Side-chain replacements in a minibinder against a calponin-homology domain

The target is a calponin-homology (CH) domain-containing protein from Bilateria, possibly a single domain of it.

Target sequence: MRAYTLSVLGKCTRDGGVPTDKDILEWANKKLSSNGKSSSIRSFQDRTISSASVVLDLIDTIKQGVVGIQLVKDDNSKEGKMDSAKYAITCGRKIGAGIYALPEDIVEVKPKMVMTVFACLMAQDFKMHSLI

Starting binder: QSLAERVMEFAFNILEEVLEEYRAEEKKNPGDKELRERNAARFRFYMQQFAEEIKRAREEDNQ

Here is the predicted structure of the unmutated complex.
């Protein structure tokens, strides 16, 4: 079982390397603070990620009006966290981000898959607000 | 290479690492058919999402 489709897109073109995990983390926290959000993450293992609220906040900073009031029964329950994670992925895709993660990856705080969520949101943010 | 392309490369590299972890897990548990089926289902989901992004990006280029 191989990700051969991705190898076609992974061609080395030149110049810039891929962003580091530190680059993505710093972007996320700066984006949140610059747009009036009180949330931040210390790392991609930060347990506060499991509620998906920081992901929803970040999406809201990228494109306002997409994240609405969600029906959340209990932010600390597994069911509530799963609902919020599913909503976060839906909203991320709605703004055009290429989200690859399962909701379980967010709720369980799977660091590698969580990092891909933030990276894809960063890419969408730059696409929408950058001249690159 | 644009920043968006670099981020896609980053995400691809991470998915490769996850797949290597799945292979290692399956090697440690060679008789666990449920583990292999779960990992295969997650892998198919991840690859389906990436393929949809490629299609979307190509459609934007055509418009």
């Amino acid at each position: 079982m191989r990700a051969y489709t991705l190898s076609v897109l992974g061609k080395c073109t030149r110049d810039g390397g891929v962003p580091t995990d530190k680059d993505i983390l710093e972007w996320a926290n700066k984006k949140l603070s610059s747009n009036g959000k009180s949330s931040s993450i210390r790392s991609f293992q930060d347990r506060t990620i499991s509620s998906a609220s920081v992901v929803l906040d970040l999406i809201d900073t990228i494109k306002q009006g997409v994240v609405g009031i969600q029906l959340v029964k209990d932010d600390n329950s597994k069911e509530g966290k799963m609902d919020s994670a599913k909503y976060a992925i839906t909203c991320g895709r709605k703004i055009g981000a290429g989200i690859y993660a399962l909701p379980e990856d967010i709720v369980e705080v799977k660091p590698k898959m969580v990092m891909t969520v933030f990276a894809c949101l960063m890419a969408q943010d730059f696409k929408m607000h950058s001249l690159i | 290479q644009s920043l968006a392309e670099r981020v896609m490369e980053f995400a691809f590299n991470i998915l490769e690492e996850v797949l290597e972890e799945y292979r290692a897990e399956e090697k440690k548990n060679p008789g666990d058919k449920e583990l292999r089926e779960r990992n295969a289902a997650r892998f198919r989901f991840y690859m389906q999402q990436f393929a949809e992004e490629i299609k979307r990006a190509r459609e934007e280029d055509n418009q």

The structures and binding effects described here are model predictions, and experiments might show otherwise.

The 63-residue binder lays two helices against the target. On helix 1, L3 touches target F126, R6 hydrogen-bonds to the backbone of target G17, and F10 rests on target V18, I24, M115 and A119. Further along, E17 and E21 form salt bridges with target K112. Helix 2 covers the target loop around Y100 and L102, with hydrogen bonds from Y46 to target D105 and from Q49 to target R93. Each mutant is built on, and compared with, the running best, initially this design.

Mutant 1. In the N39Y variant, predicted recognition of the target is poorer than in the starting design. N39, on helix 2, has no stable target contact, and the mutant cannot be placed with confidence, so contacts do not explain the loss.

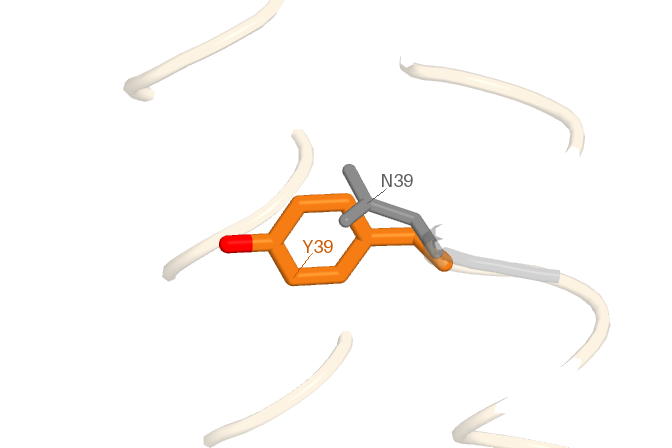
N39Y laid onto the earlier pose, with the old side chain gray and the new one orange; target residues, blue in close-ups, are too distant to appear. Here and below, any dashes link polar atoms that lie close in one sampled model; some don't hold up in repeat predictions, and the text doesn't count them.

Mutant 2. The consequence of L3F+R44A for modelled complex formation is a large gain. Where L3 touches only target F126, F3 also reaches target L9, C12, M122 and A123. Position 44 stays out of contact. The aromatic ring filling a hydrophobic patch is the likely cause, though neither replacement is tried alone. Both carry forward.

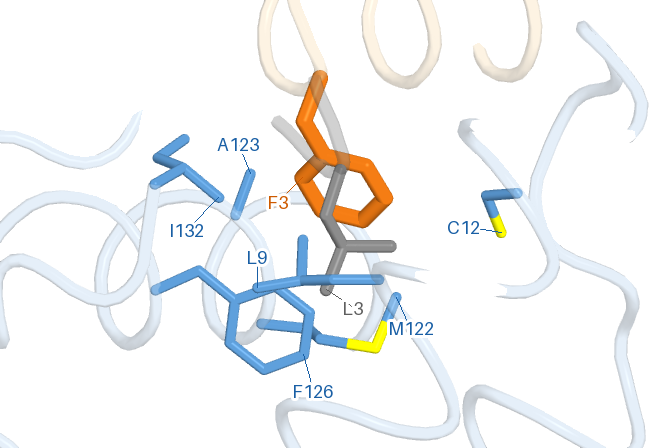
L3F with target L9, C12, M122, A123, F126 and I132.

Mutant 3. With M8F+A11I+Y46V, predicted binding drops sharply. F8 has no lasting contact, and I11 adds target C120 to its contact with target Y100. V46 touches only target Y100, giving up the tyrosine's packing on target L102 and M113 and its hydrogen bond to target D105. Valine may be too short here, but F3 also loses target M122 and A123, and the causes cannot be separated.

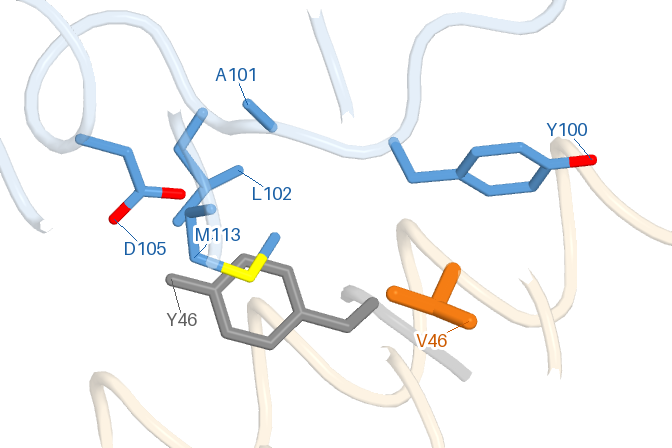
Y46V with target Y100, A101, L102, D105 and M113.

Mutant 4. The R56Y variant is predicted to recognize the target far less well. On helix 2, R56 hydrogen-bonds to the backbone of target G96, whereas Y56 finds no regular partner, and distant F3 loses target L9 and M122. The long, flexible arginine probably helps anchor this loop.

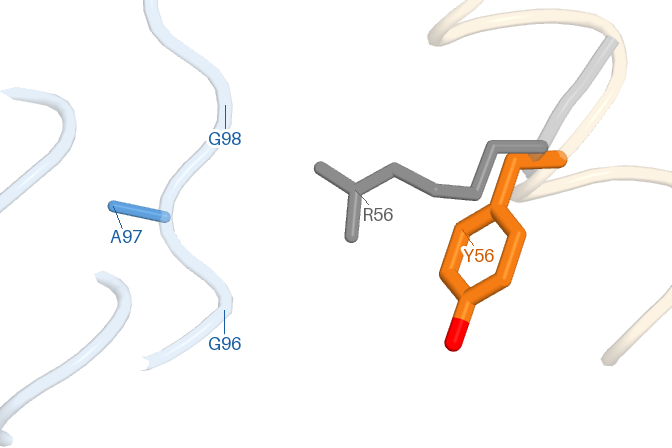
R56Y with target G96, A97 and G98.

Mutant 5. For E20A+E21D+K28A+Q49S, the computed effect on complex formation is a large loss. Positions 20 and 28 remain off the interface, and D21 keeps the salt bridge to target K112 but not the packing against it. S49 still touches target Y100 but lacks the hydrogen bond to target R93. No single replacement can be blamed.

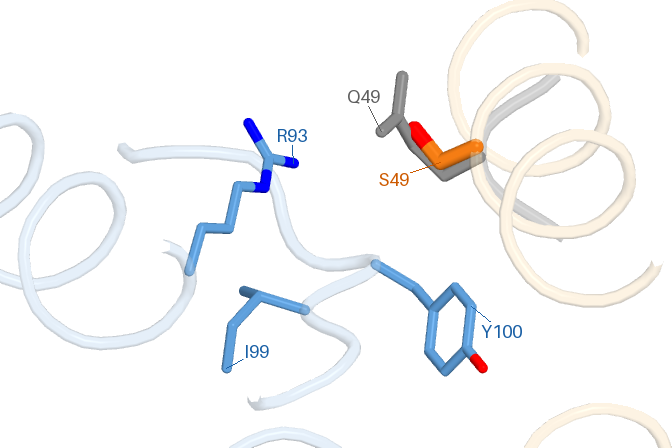
Q49S with target R93, I99 and Y100.

Mutant 6. What happens to predicted binding with Y46L+R56I is that it falls steeply. No reliable placement emerges. Neither aliphatic side chain can supply the original hydrogen bonds, from Y46 to target D105 and from R56 to target G96, which may explain the result.

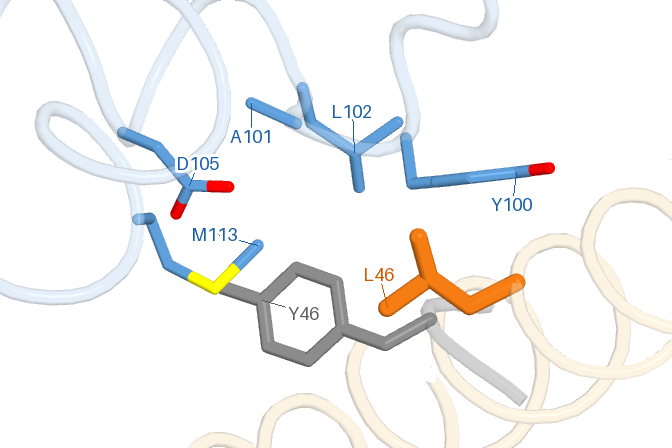
Y46L with target Y100, A101, L102, D105 and M113.

Mutant 7. In the V7I+E21A variant, modelled recognition is much poorer, and the binder's position is uncertain. V7 fits against target P19, A119, C120 and A123, where an extra methyl group might crowd it. Alanine at 21 cannot form the salt bridge to target K112. Either could matter.

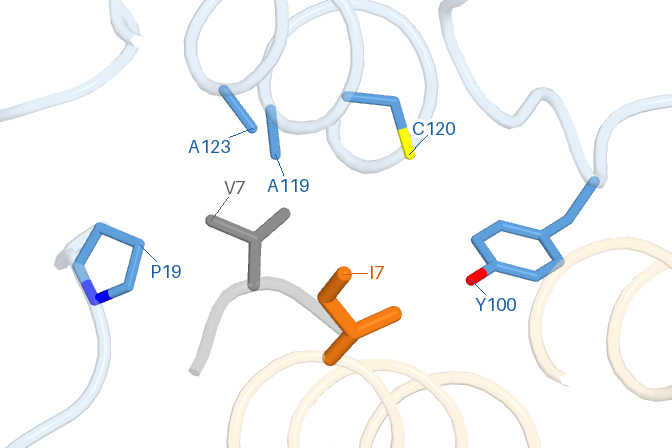
V7I laid onto the earlier pose, with target P19, Y100, A119, C120 and A123.

Mutant 8. A11N makes essentially no difference to predicted complex formation. Like alanine, N11 on helix 1 lies against target Y100, and it also reaches target T116. Binder L15 gains contact with target Y100 while binder E53 loses it. The site seems to tolerate a small amide, but the running best remains mutant 2.

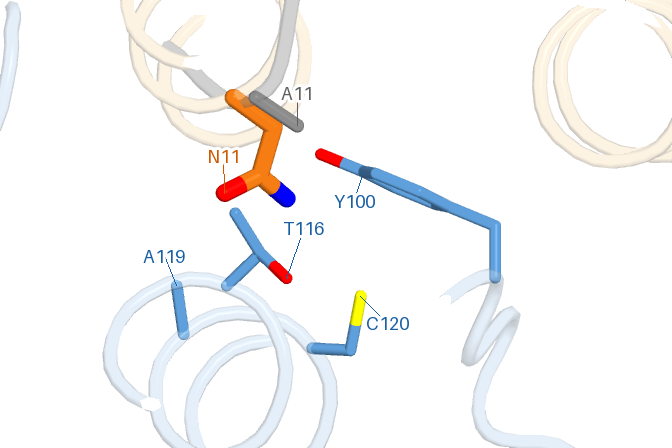
A11N with target Y100, T116, A119 and C120.

Mutant 9. With F45Y, predicted binding goes up. The ring on helix 2 still lies against target L102, and the new hydroxyl hydrogen-bonds to target R93. Adding a polar partner without sacrificing packing plausibly accounts for the gain. This becomes the running best.

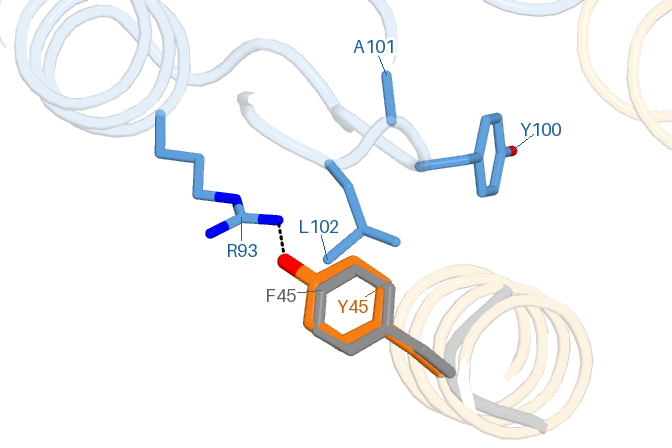
F45Y with target R93, Y100, A101 and L102.

Mutant 10. In the Y46K variant, computed recognition is poorer than in the running best. K46 forms a salt bridge with target D105 and keeps target M113, but loses target L102. The salt bridge from binder R42 to target E108 also disappears. A complementary charge apparently cannot make up for the ring's packing.

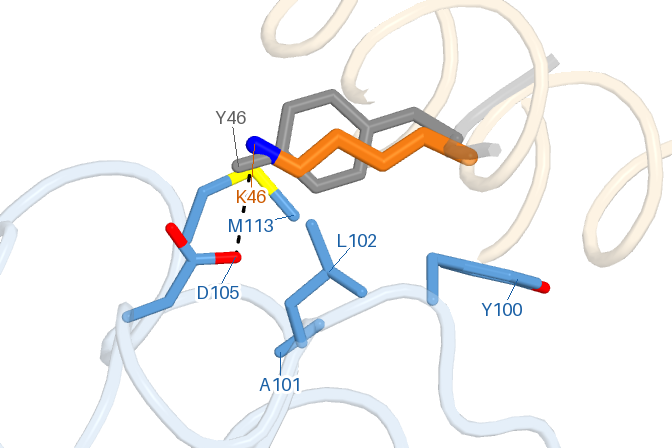
Y46K with target Y100, A101, L102, D105 and M113.

Mutant 11. A11P brings a large loss in modelled complex formation. P11 keeps alanine's contact with target Y100 and adds a backbone hydrogen bond to it, but the binder shifts. F3 loses target L9 and C12, and V7 loses target P19. Proline lacks the amide hydrogen a helix needs and probably distorts helix 1.

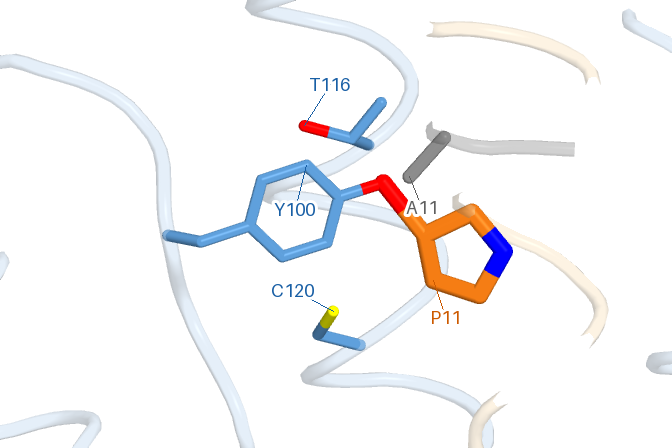
A11P with target Y100, T116 and C120.

Mutant 12. Under Y45H+Q49A+E53D+A57T, predicted binding rises. Positions 45 and 49 both give up hydrogen bonds to target R93 while keeping their packing. Instead, H45 bonds to the backbone of target Y100, and the shorter D53 adds another hydrogen bond to that residue. T57 stays clear of the target. A better polar fit around the loop may underlie the gain, which belongs to the whole set. All four carry forward.

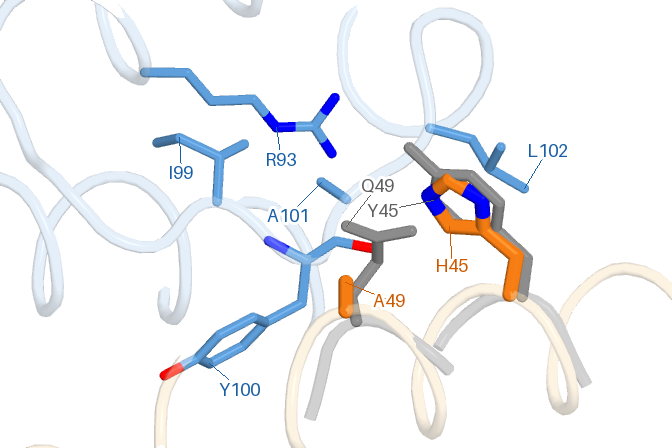
Y45H and Q49A with target R93, I99, Y100, A101 and L102.

Mutant 13. The E17S+E21Y+D53W variant shows far poorer predicted recognition. Both salt bridges to target K112 go, leaving a hydrogen bond from S17 and packing from Y21. W53 trades target Y100 for a hydrogen bond to the backbone of target G96, and the binder moves. Lost charge pairing and added bulk are both plausible causes.

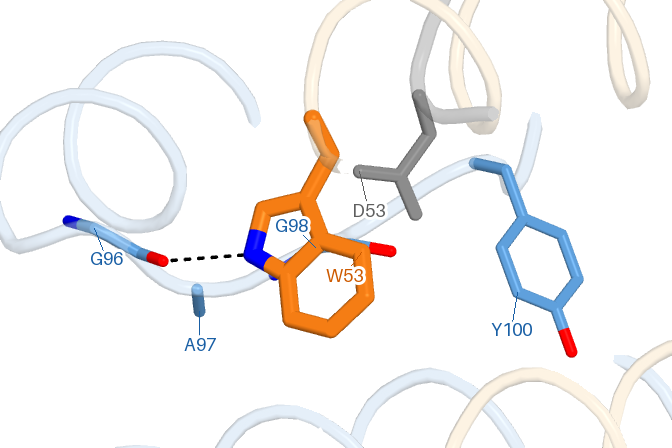
D53W with target G96, A97, G98 and Y100.

Mutant 14. I14V leaves computed complex formation about the same. Both branched side chains sit against target K112 and T116, so the extra carbon on helix 1 seems dispensable. The running best keeps I14.

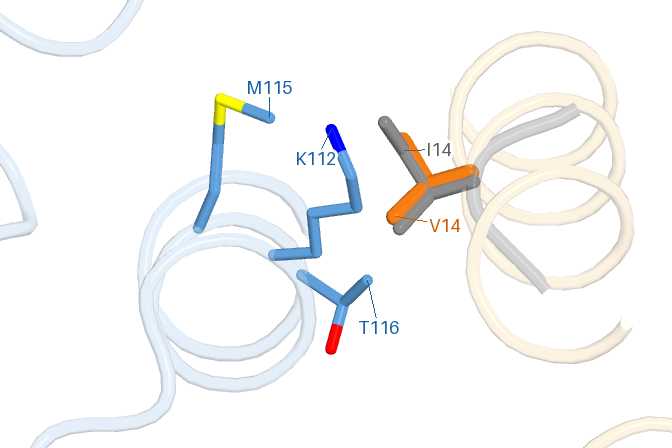
I14V with target K112, M115 and T116.

Mutant 15. With R6Q+E9I+Y46F+A49S, binding is predicted to go down markedly. Q6 merely touches target G17, where R6 hydrogen-bonds to the backbone of target C12, T13 and G17. I9 leaves target V18, and F46 exchanges target L102, D105 and M113 for target Y100. S49 gains hydrogen bonds to target R93 and I99, which apparently do not offset these losses in a displaced binder.

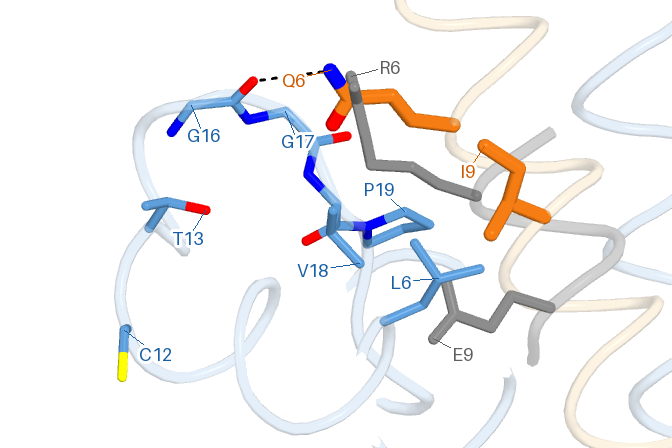
R6Q and E9I with target L6, C12, T13, G16, G17, V18 and P19.

Mutant 16. In the F3A+M8N variant, modelled recognition is much weaker. A3 only grazes target F126 and I132, vacating the patch that phenylalanine covers, while position 8 is marginal before and after. The missing ring is the likelier cause, consistent with mutant 2.

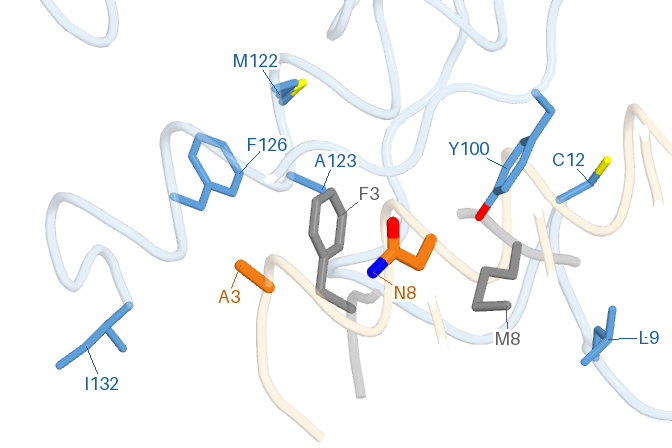
F3A and M8N with target L9, C12, Y100, M122, A123, F126 and I132.

Mutant 17. The predicted consequence of M8L+A11N+L19A for complex formation is a gain. L8, like methionine, just brushes target Y100, and position 19 stays off the interface. N11 reaches target T116 and now hydrogen-bonds to target Y100. That bond may help, but A11N alone is neutral in mutant 8, so the other replacements or the remodelled helix 2 may matter. All three carry forward.

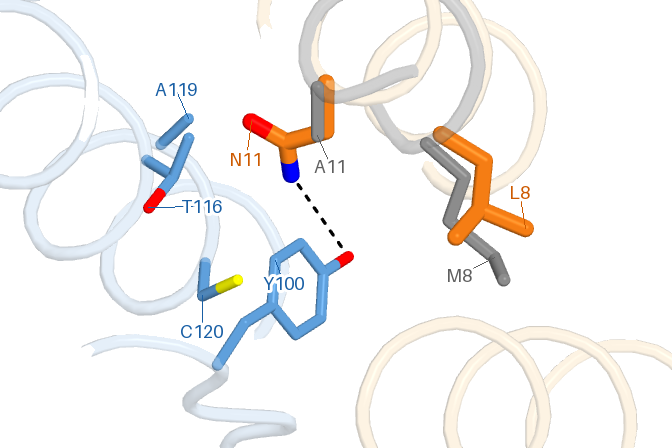
A11N and M8L with target Y100, T116, A119 and C120.

Mutant 18. With F3E+I14W+R42N, predicted binding falls a long way, and no dependable arrangement is found. Glutamate would bring a charge to the hydrophobic patch under F3, tryptophan could crowd target K112 and T116, and asparagine may fall short of target L102, which R42 touches. Their shares are unresolved.

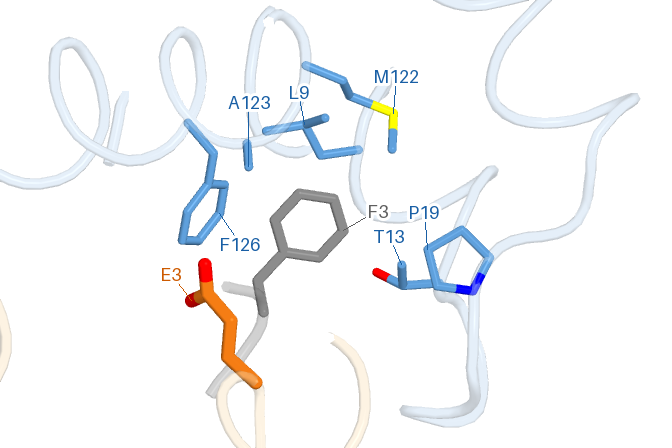
F3E laid onto the earlier pose, with target L9, T13, P19, M122, A123 and F126.

The overall best is mutant 17, which carries L3F+M8L+A11N+L19A+R44A+F45H+Q49A+E53D+A57T. Its interface is confidently modelled, and it is predicted to bind far better than the starting design.

Final binder: QSFAERVLEFNFNILEEVAEEYRAEEKKNPGDKELRERNAARFAHYMQAFAEDIKRTREEDNQ

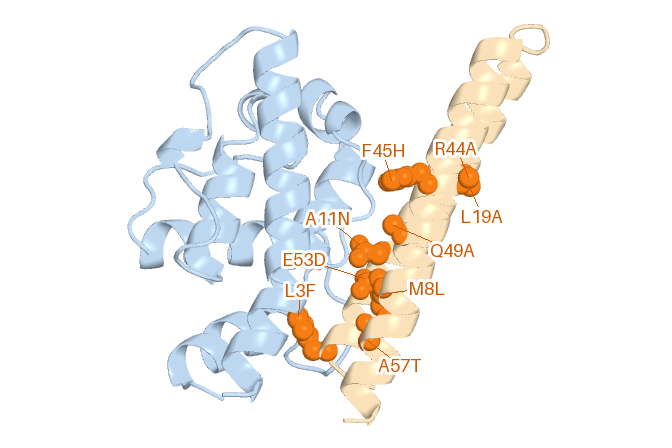
The final complex, with the target pale blue, the binder pale orange and side chains that differ from the start as orange spheres.

On helix 1, the predictions favor an aromatic ring at position 3 for the hydrophobic patch around target L9, M122 and F126. Position 11 accepts alanine or asparagine beside target Y100, and position 14 accepts isoleucine or valine. The best designs also keep R6 for the target backbone near G17, V7 and F10 against target A119, and glutamates at 17 and 21 for target K112. Support for these is weaker, since F10 is never varied and the others change only in combinations.

On helix 2, the predictions favor tyrosine at 46, which combines packing on target L102 and M113 with a hydrogen bond to target D105, and arginine at 56 for the backbone of target G96. Position 45 suits a ring that can hydrogen-bond, with histidine doing well alongside A49 and D53 around target Y100. The predictions argue against proline within helix 1, tyrosine at 39, and replacing Y46 or R56. Less directly, they also disfavor a small or charged residue at 3 and the loss of the acidic pair facing target K112.